Student: The target is the ribosome-associated protein YbcJ, or possibly one domain of it: MATFSLSKHPHVELCDLLKLEGWSESGAQAKIAIADGLVKVDGAVETRKRCKIVAGQTVSFEGQSVKVTA

The starting antibody Fv, numbered sequentially along each chain, is: VH: QVQLVQSGGGVVQPRRSLRLSCAASGFPFDELDMHWVRQAPGKGLEWVAVITYDGSNKYYADSVKGRFTVSRDNSKNTLYLQMNSLRAEDTSVYYCARTLPRTGKRKKGTIAFGTWGQGTLVTVSS VL: QPVLTQPPSASGSPGQRVTISCSGSSSIMRSNYINWYQQLPGTAPKLLIYSDNSRMSGVPDRFSGSKSGTSASLAISGLQSEDEAVYYCAARDNNLDDSAVFGGGTKLTVL

Co-folded model of the target and the binder:
Amino acid sequence: MATFSLSKHPHVELCDLLKLEGWSESGAQAKIAIADGLVKVDGAVETRKRCKIVAGQTVSFEGQSVKVTA
Amino acid sequence: QVQLVQSGGGVVQPRRSLRLSCAASGFPFDELDMHWVRQAPGKGLEWVAVITYDGSNKYYADSVKGRFTVSRDNSKNTLYLQMNSLRAEDTSVYYCARTLPRTGKRKKGTIAFGTWGQGTLVTVSS
Amino acid sequence: QPVLTQPPSASGSPGQRVTISCSGSSSIMRSNYINWYQQLPGTAPKLLIYSDNSRMSGVPDRFSGSKSGTSASLAISGLQSEDEAVYYCAARDNNLDDSAVFGGGTKLTVL
Repeated sequence: MATFSLSKHPHVELCDLLKLEGWSESGAQAKIAIADGLVKVDGAVETRKRCKIVAGQTVSFEGQSVKVTA
Repeated sequence: QVQLVQSGGGVVQPRRSLRLSCAASGFPFDELDMHWVRQAPGKGLEWVAVITYDGSNKYYADSVKGRFTVSRDNSKNTLYLQMNSLRAEDTSVYYCARTLPRTGKRKKGTIAFGTWGQGTLVTVSS
Repeated sequence: QPVLTQPPSASGSPGQRVTISCSGSSSIMRSNYINWYQQLPGTAPKLLIYSDNSRMSGVPDRFSGSKSGTSASLAISGLQSEDEAVYYCAARDNNLDDSAVFGGGTKLTVL
């Protein structure tokens, strides 16, 4: 499973994670994908566009997944 | 919640005009292409028109080209279909529809309609 | 000739598995994703499957999509009475940028 490091930050917003992983072309498109129910966090659909994602969580979208790490 | 709410349908005589409206909410309207799809009574779905997110490009099915005009007002989050020179065969339920975001990595964006309006009946009858 | 061809009808009994086919030219089927819509009587179409095999949120796992060669399939397992609907496949139209084309629809009857 691929990983996403928070580096020294306490969290990343879900819409920013999609953009940084290259799963979305822009922040606006990422927010639309989240609002449409296309994104899961820890196996559950997440529709909050700026949901804070912390270490230990798994984000998945269109058959792609990342584990978020410190 | 993502929503498309339609208005403007009705019964009209042939060769007359109608304008349909589709009001969007719950998403950045100016980021997505918008489409019209129609369905004649008892028949299948027929794609009608598309307008790009910024309004710069418009494309039409051959059956309506030259008679219908799609437009959008991004300041009002509203999509329009101006239907001129109406014919009996234009009788249909008209749906506005929004594509899924263009977020796939492997291929060009799919044209998949993830959100539909409730439909507006247009009846063209003498 | 329709660009996308579906059988006009299909049927199955509750609990059974039914498959609805969608075929087209090699150019359409190899160049485009296939999407699947369900239309319950008197309602707007609802997107079930996009990009050949990706299920929309809220769509049960018993709905699945696949594509092989010039044919795509929607499979419905564990058939239920509420699955009685018309099902459409759809794709981007190769002949007009940003346009779509629909199959003729398959009316599914649950016996």

What is the site like?

Tutor: Every structure and binding outcome here is computed, not measured. The site combines a helical face, including the target's Q29, I32, A33 and D36, with nearby W23, L38, F61 and E62. Heavy CDR-H1 and CDR-H3 cover much of it, while the light chain meets G37, L38 and E62.

Student: What about heavy L to F at position 32, with light Y to R at position 50?

Tutor: This mutant is predicted to be very damaging. Heavy L32, in CDR-H1, rests on the target's I32, and light framework Y50 on L38 and E62. The mutant cannot be placed reliably, so its contacts are unknown.

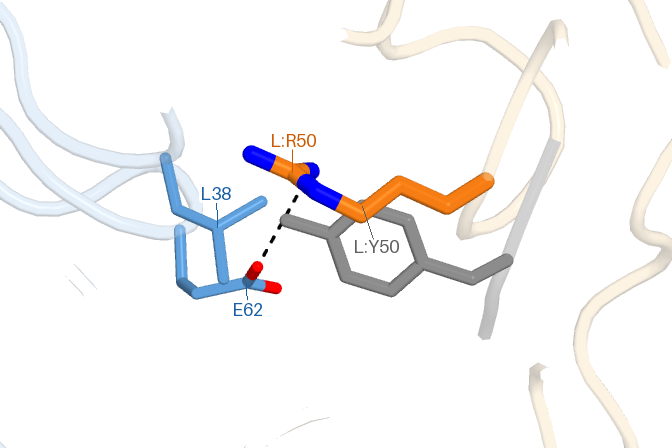
Light Y to R at position 50 beside L38 and E62, with old side chains gray, new ones orange and target residues blue. Each close-up shows one of several predicted models, with close polar atoms joined by dashes; the text follows the consensus of the predictions, so the two can differ.

Student: And in heavy CDR-H3, K to P at position 105 and R to K at position 106?

Tutor: Together they are expected to help greatly, and become the baseline. K105 met only the target's W23; proline also reaches F61, E62 and Q64. Position 106, previously without steady contact, now hydrogen-bonds to E62 through its backbone. Proline's rigid ring may suit the aromatic patch, though the credit is shared.

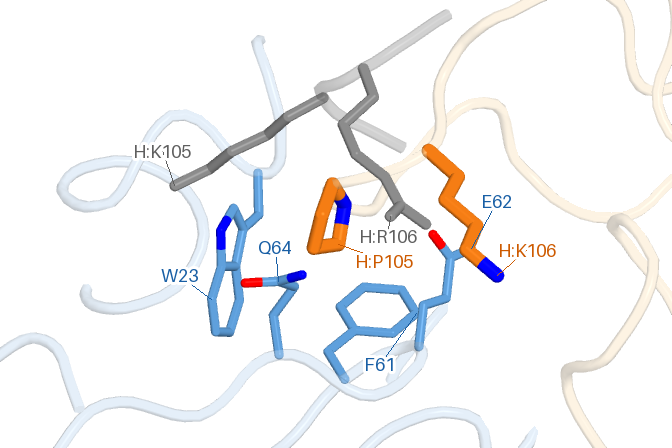
Heavy substitutions 105 and 106 near W23, F61, E62 and Q64, with the old binder superimposed.

Student: Heavy P to D at position 101 and P to F at position 105?

Tutor: They are predicted to be severely damaging, and no dependable pose emerges. Both CDR-H3 prolines cover largely nonpolar surface, P101 at the target's I32, A33 and L38, where a charged aspartate probably fits poorly.

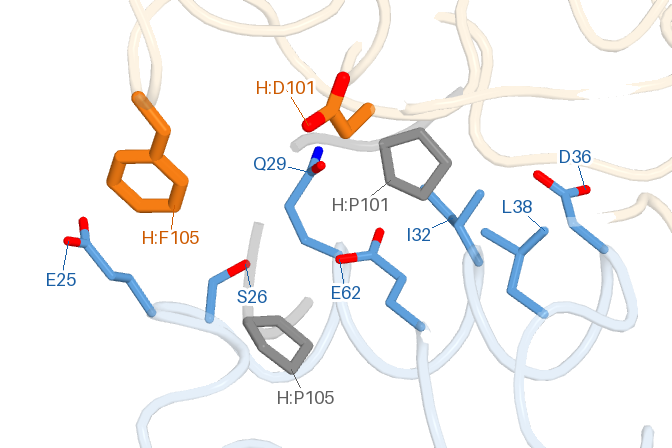
Heavy substitutions 101 and 105, overlaid on the baseline pose near I32, L38 and E62.

Student: Heavy L to T at position 100, with light S to N at position 54?

Tutor: Expect these to hurt badly. Heavy 100, in CDR-H3, goes from grazing the target's D36 to resting on L38. Light 54, in CDR-L2, stays marginal, and light S57 loses G37. These small shifts hardly explain the drop.

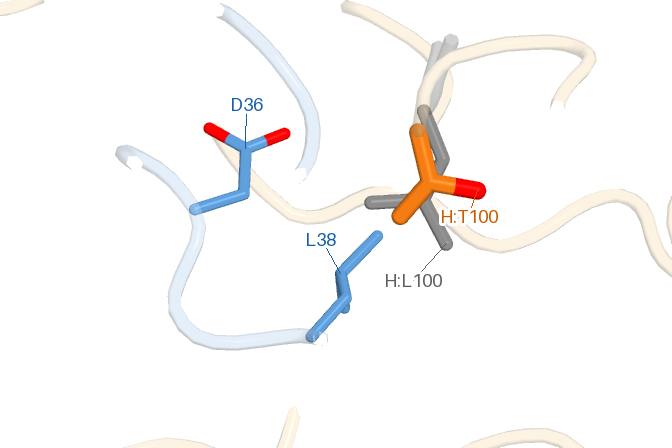
Heavy L to T at position 100, with D36 and L38.

Student: Heavy P to V at position 101 and G to S at position 104?

Tutor: A very damaging pair, the prediction says. Valine gives up proline's fit against the target's I32 and A33, and serine loses glycine's backbone hydrogen bond to W23. Heavy P105 also leaves the aromatic patch, suggesting that CDR-H3 changes shape.

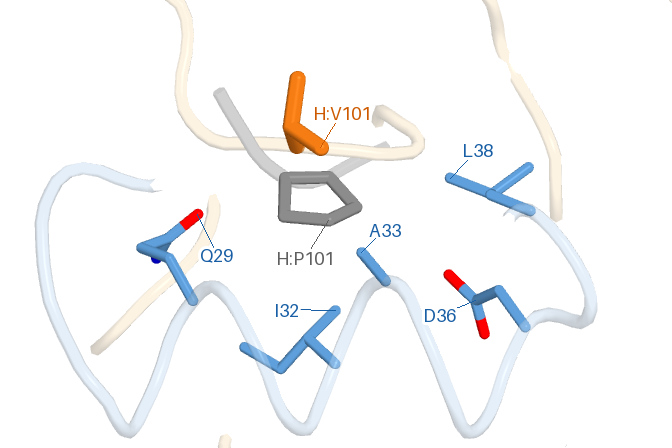
Heavy P to V at position 101, with Q29, I32, A33 and L38.

Student: Heavy P to V at position 105, with light S to Y at position 54?

Tutor: This is expected to hurt. Tyrosine gains a hydrogen bond to the target's E62 backbone, but valine keeps only Q64, and heavy K106 loses its bond to E62. Being nonpolar is apparently not enough at 105.

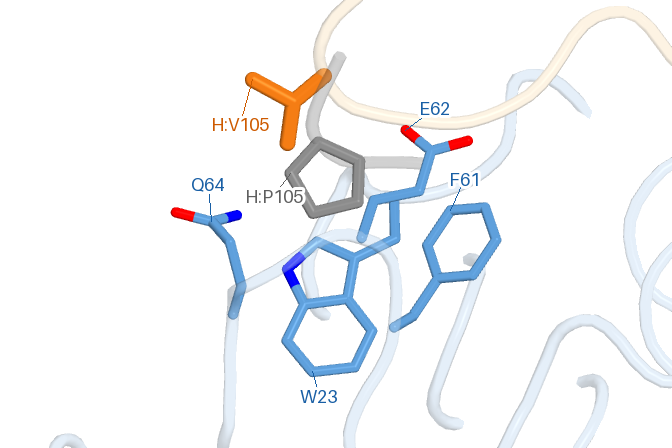
Heavy P to V at position 105, with W23, F61, E62 and Q64.

Student: In heavy CDR-H1, E to D at position 31 and D to N at position 33?

Tutor: They are predicted to be highly damaging. Aspartate keeps the backbone bond to the target's Q29 but loses A28 and I32, plausibly because it is shorter. Heavy 33 has no steady contact either way, although removing its charge could matter.

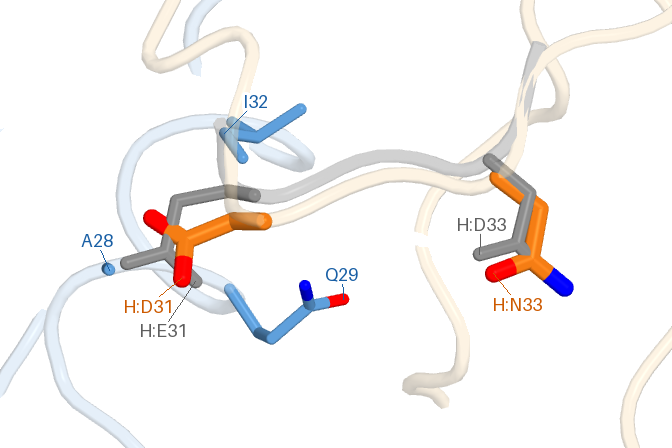
Heavy substitutions 31 and 33, with A28, Q29 and I32.

Student: Heavy P to K at position 105, with light M to P at position 56?

Tutor: These are expected to hurt considerably. Lysine bonds to the target's E62 backbone but abandons W23 and F61. In CDR-L2, proline only brushes L38, which the longer methionine covered. Both sacrifice nonpolar contact.

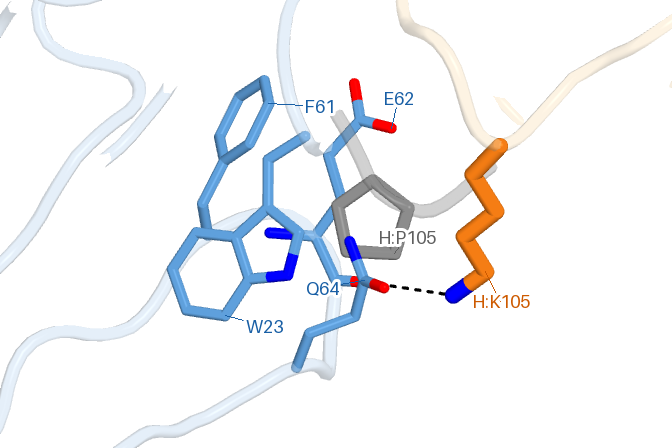
Heavy P to K at position 105, with W23, F61, E62 and Q64.

Student: Heavy G to L at position 114, with light D to K at position 97?

Tutor: The pair is predicted to be advantageous and is carried forward as the baseline. Leucine gives CDR-H3 a new contact with the target's D36, and heavy L100 settles against L38. Light 97, in CDR-L3, makes no steady contact before or after. Added packing may explain the gain, but the charge reversal could contribute.

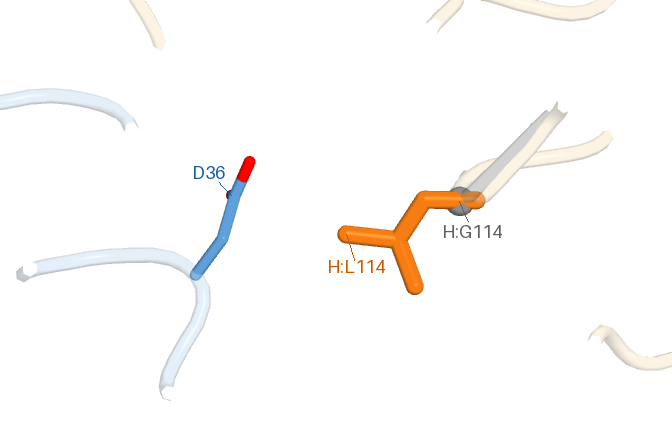
Heavy G to L at position 114, with D36.

Student: Heavy L to Y at position 32 and P to K at position 101?

Tutor: The prediction is severely damaging, with no trustworthy pose. Both original residues lie against the target's I32, where a bulky ring and a charge may be hard to accommodate.

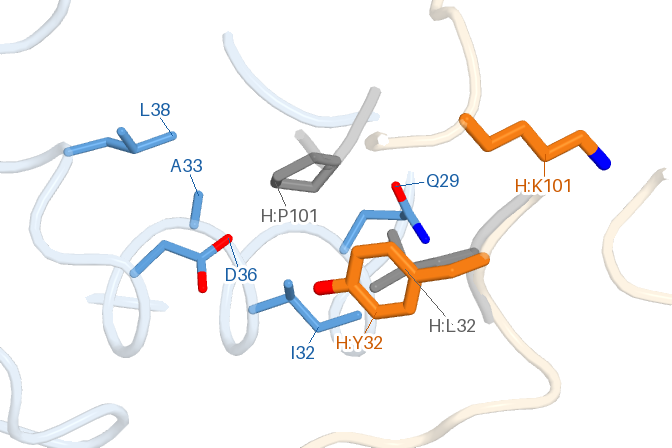
Heavy substitutions 32 and 101, overlaid on the baseline pose near I32, A33 and L38.

Student: Heavy P to Y at position 101 and T to V at position 103?

Tutor: This mutant is expected to hurt greatly. Tyrosine keeps proline's partners and adds the target's F61 and E62, but valine loses threonine's hold on S24, Q29, A33 and F61. Heavy G104 and P105 both leave W23. New salt bridges elsewhere in CDR-H3 apparently cannot compensate.

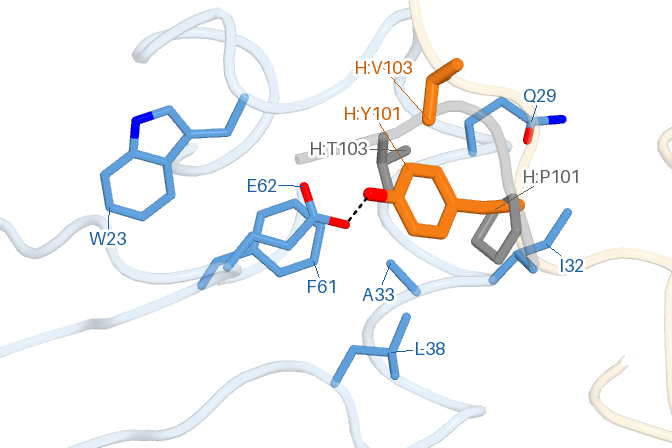
Heavy substitutions 101 and 103, with W23, Q29, I32, A33, L38, F61 and E62.

Student: Heavy P to N at position 105 and K to Y at position 107?

Tutor: They are predicted to be damaging. Polar asparagine makes no steady contact where proline covered the target's aromatic patch. CDR-H3 position 107 merely trades a glancing touch on G22 for one on E62.

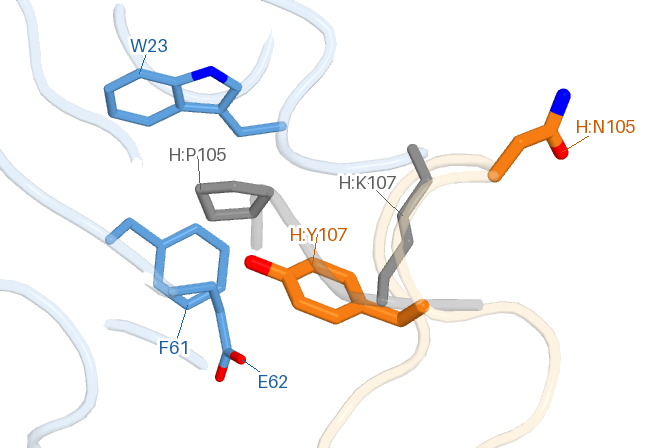
Heavy substitutions 105 and 107 near W23, F61 and E62, with the old binder superimposed.

Student: Heavy L to P at position 32 and P to S at position 105?

Tutor: These should be expected to hurt badly, and the pose is unresolved. Proline may distort CDR-H1 beside the target's I32, while serine offers W23 and F61 little nonpolar surface.

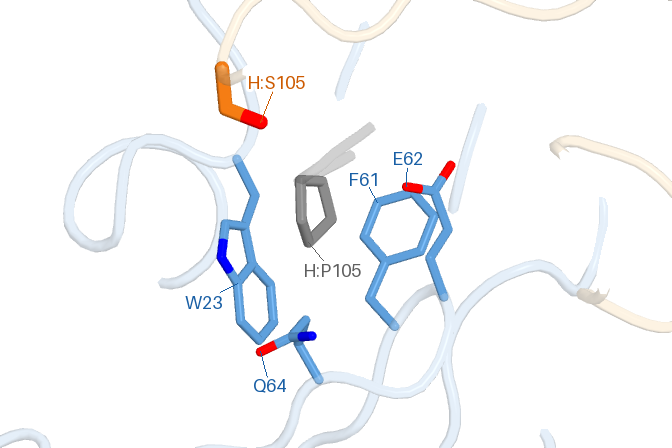
Heavy P to S at position 105, overlaid on the baseline pose near W23 and F61.

Student: Heavy R to M at position 102 and G to R at position 104?

Tutor: Damaging, by the prediction. Methionine preserves the backbone bond to the target's Q29. The new arginine touches W23 and bonds to G22, but glycine's backbone pairing with W23 disappears, and heavy T103 and P105 lose contacts.

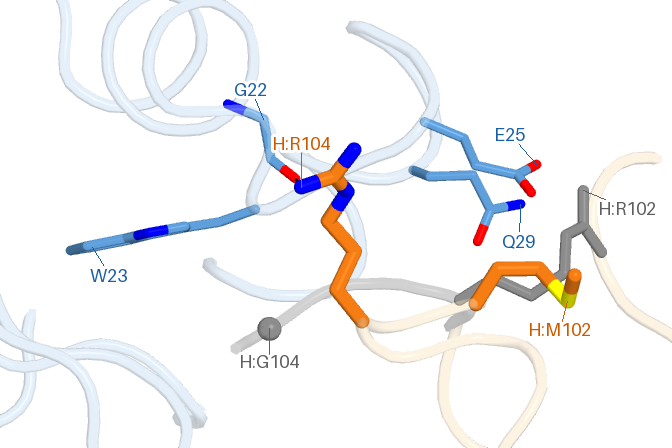
Heavy substitutions 102 and 104 near G22, W23 and Q29, with the old binder superimposed.

Student: Heavy P to K at position 105 and K to M at position 107?

Tutor: This combination is expected to hurt. Lysine at 105 retains only a backbone bond to the target's E62. Methionine reaches L38, F61 and E62, which seems not to replace proline's coverage, including W23.

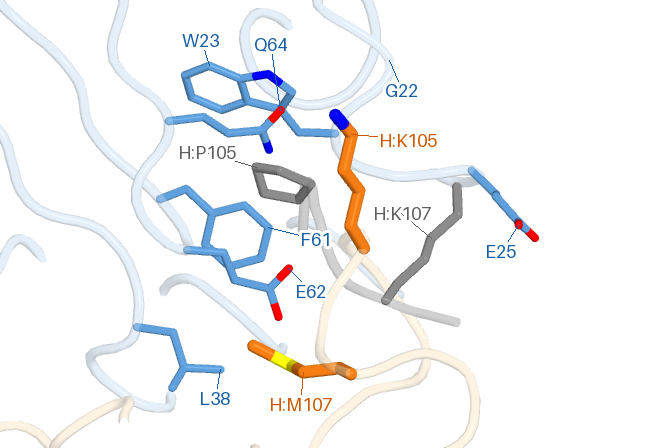
Heavy substitutions 105 and 107, with W23, L38, F61 and E62.

Student: Heavy R to T at position 102 and G to L at position 104?

Tutor: They are predicted to be very damaging. The backbone bonds to the target's Q29 and W23 survive, yet heavy T103 loses S24 and Q29, and P105 loses W23. Any side chain at 104 may unsettle its neighbours, though glycine is never replaced alone.

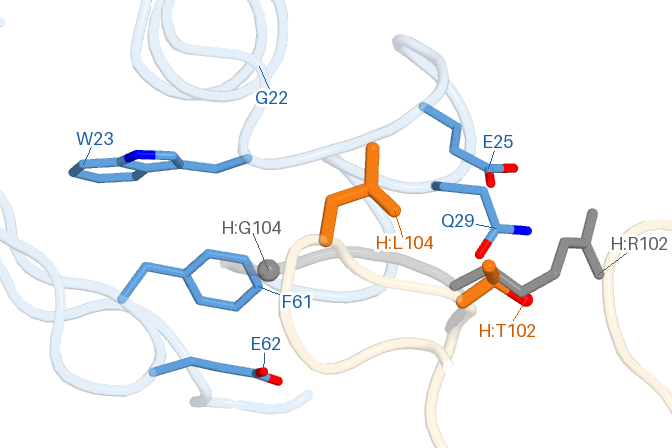
Heavy substitutions 102 and 104, with W23, E25, Q29 and F61.

Student: Heavy L to W at position 32, with light S to K at position 51?

Tutor: Both together are expected to hurt severely, leaving no credible pose. Tryptophan may crowd the target's I32, or lysine may disturb CDR-L2, where serine just grazed E62.

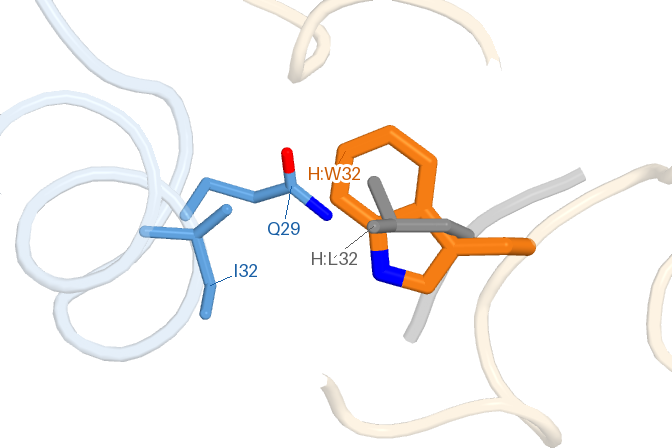
Heavy L to W at position 32, with Q29 and I32.

Student: Which design is best overall, and what does this target want?

Tutor: The best carries heavy P105, K106 and L114 with light K97: VH: QVQLVQSGGGVVQPRRSLRLSCAASGFPFDELDMHWVRQAPGKGLEWVAVITYDGSNKYYADSVKGRFTVSRDNSKNTLYLQMNSLRAEDTSVYYCARTLPRTGPKKKGTIAFLTWGQGTLVTVSS VL: QPVLTQPPSASGSPGQRVTISCSGSSSIMRSNYINWYQQLPGTAPKLLIYSDNSRMSGVPDRFSGSKSGTSASLAISGLQSEDEAVYYCAARDNNLKDSAVFGGGTKLTVL

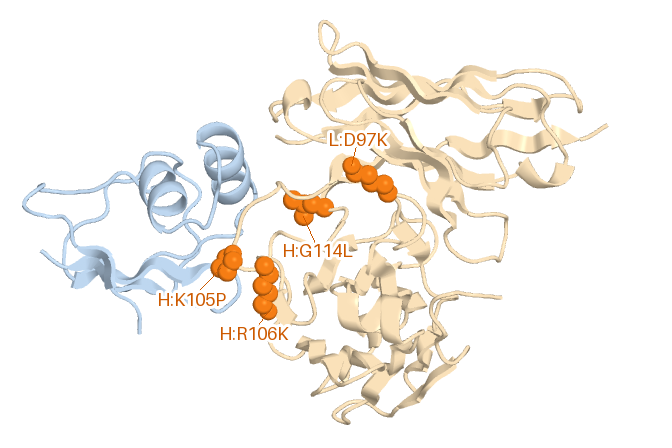
The final complex, target pale blue and binder pale orange, with side chains changed from the start as orange spheres.

Tutor: It is predicted to bind far better than the start, with moderate confidence in the interface. Substitutions always come in pairs, so individual preferences are inferences.

The predictions favor compact nonpolar residues, heavy L32 and P101, against the target's I32, with heavy E31 long enough to reach A28. They favor heavy T103, G104 and P105 fitting closely around W23 and F61, flanked by backbone bonds to Q29 and E62. The target's D36 takes a salt bridge from heavy R98 and contact from L114, while its L38 is covered by heavy L100 and light Y50 and M56. They disfavor aromatics or proline at heavy 32, replacing the heavy 101 or 105 prolines, adding a side chain at 104, and trading close packing for new polar bonds.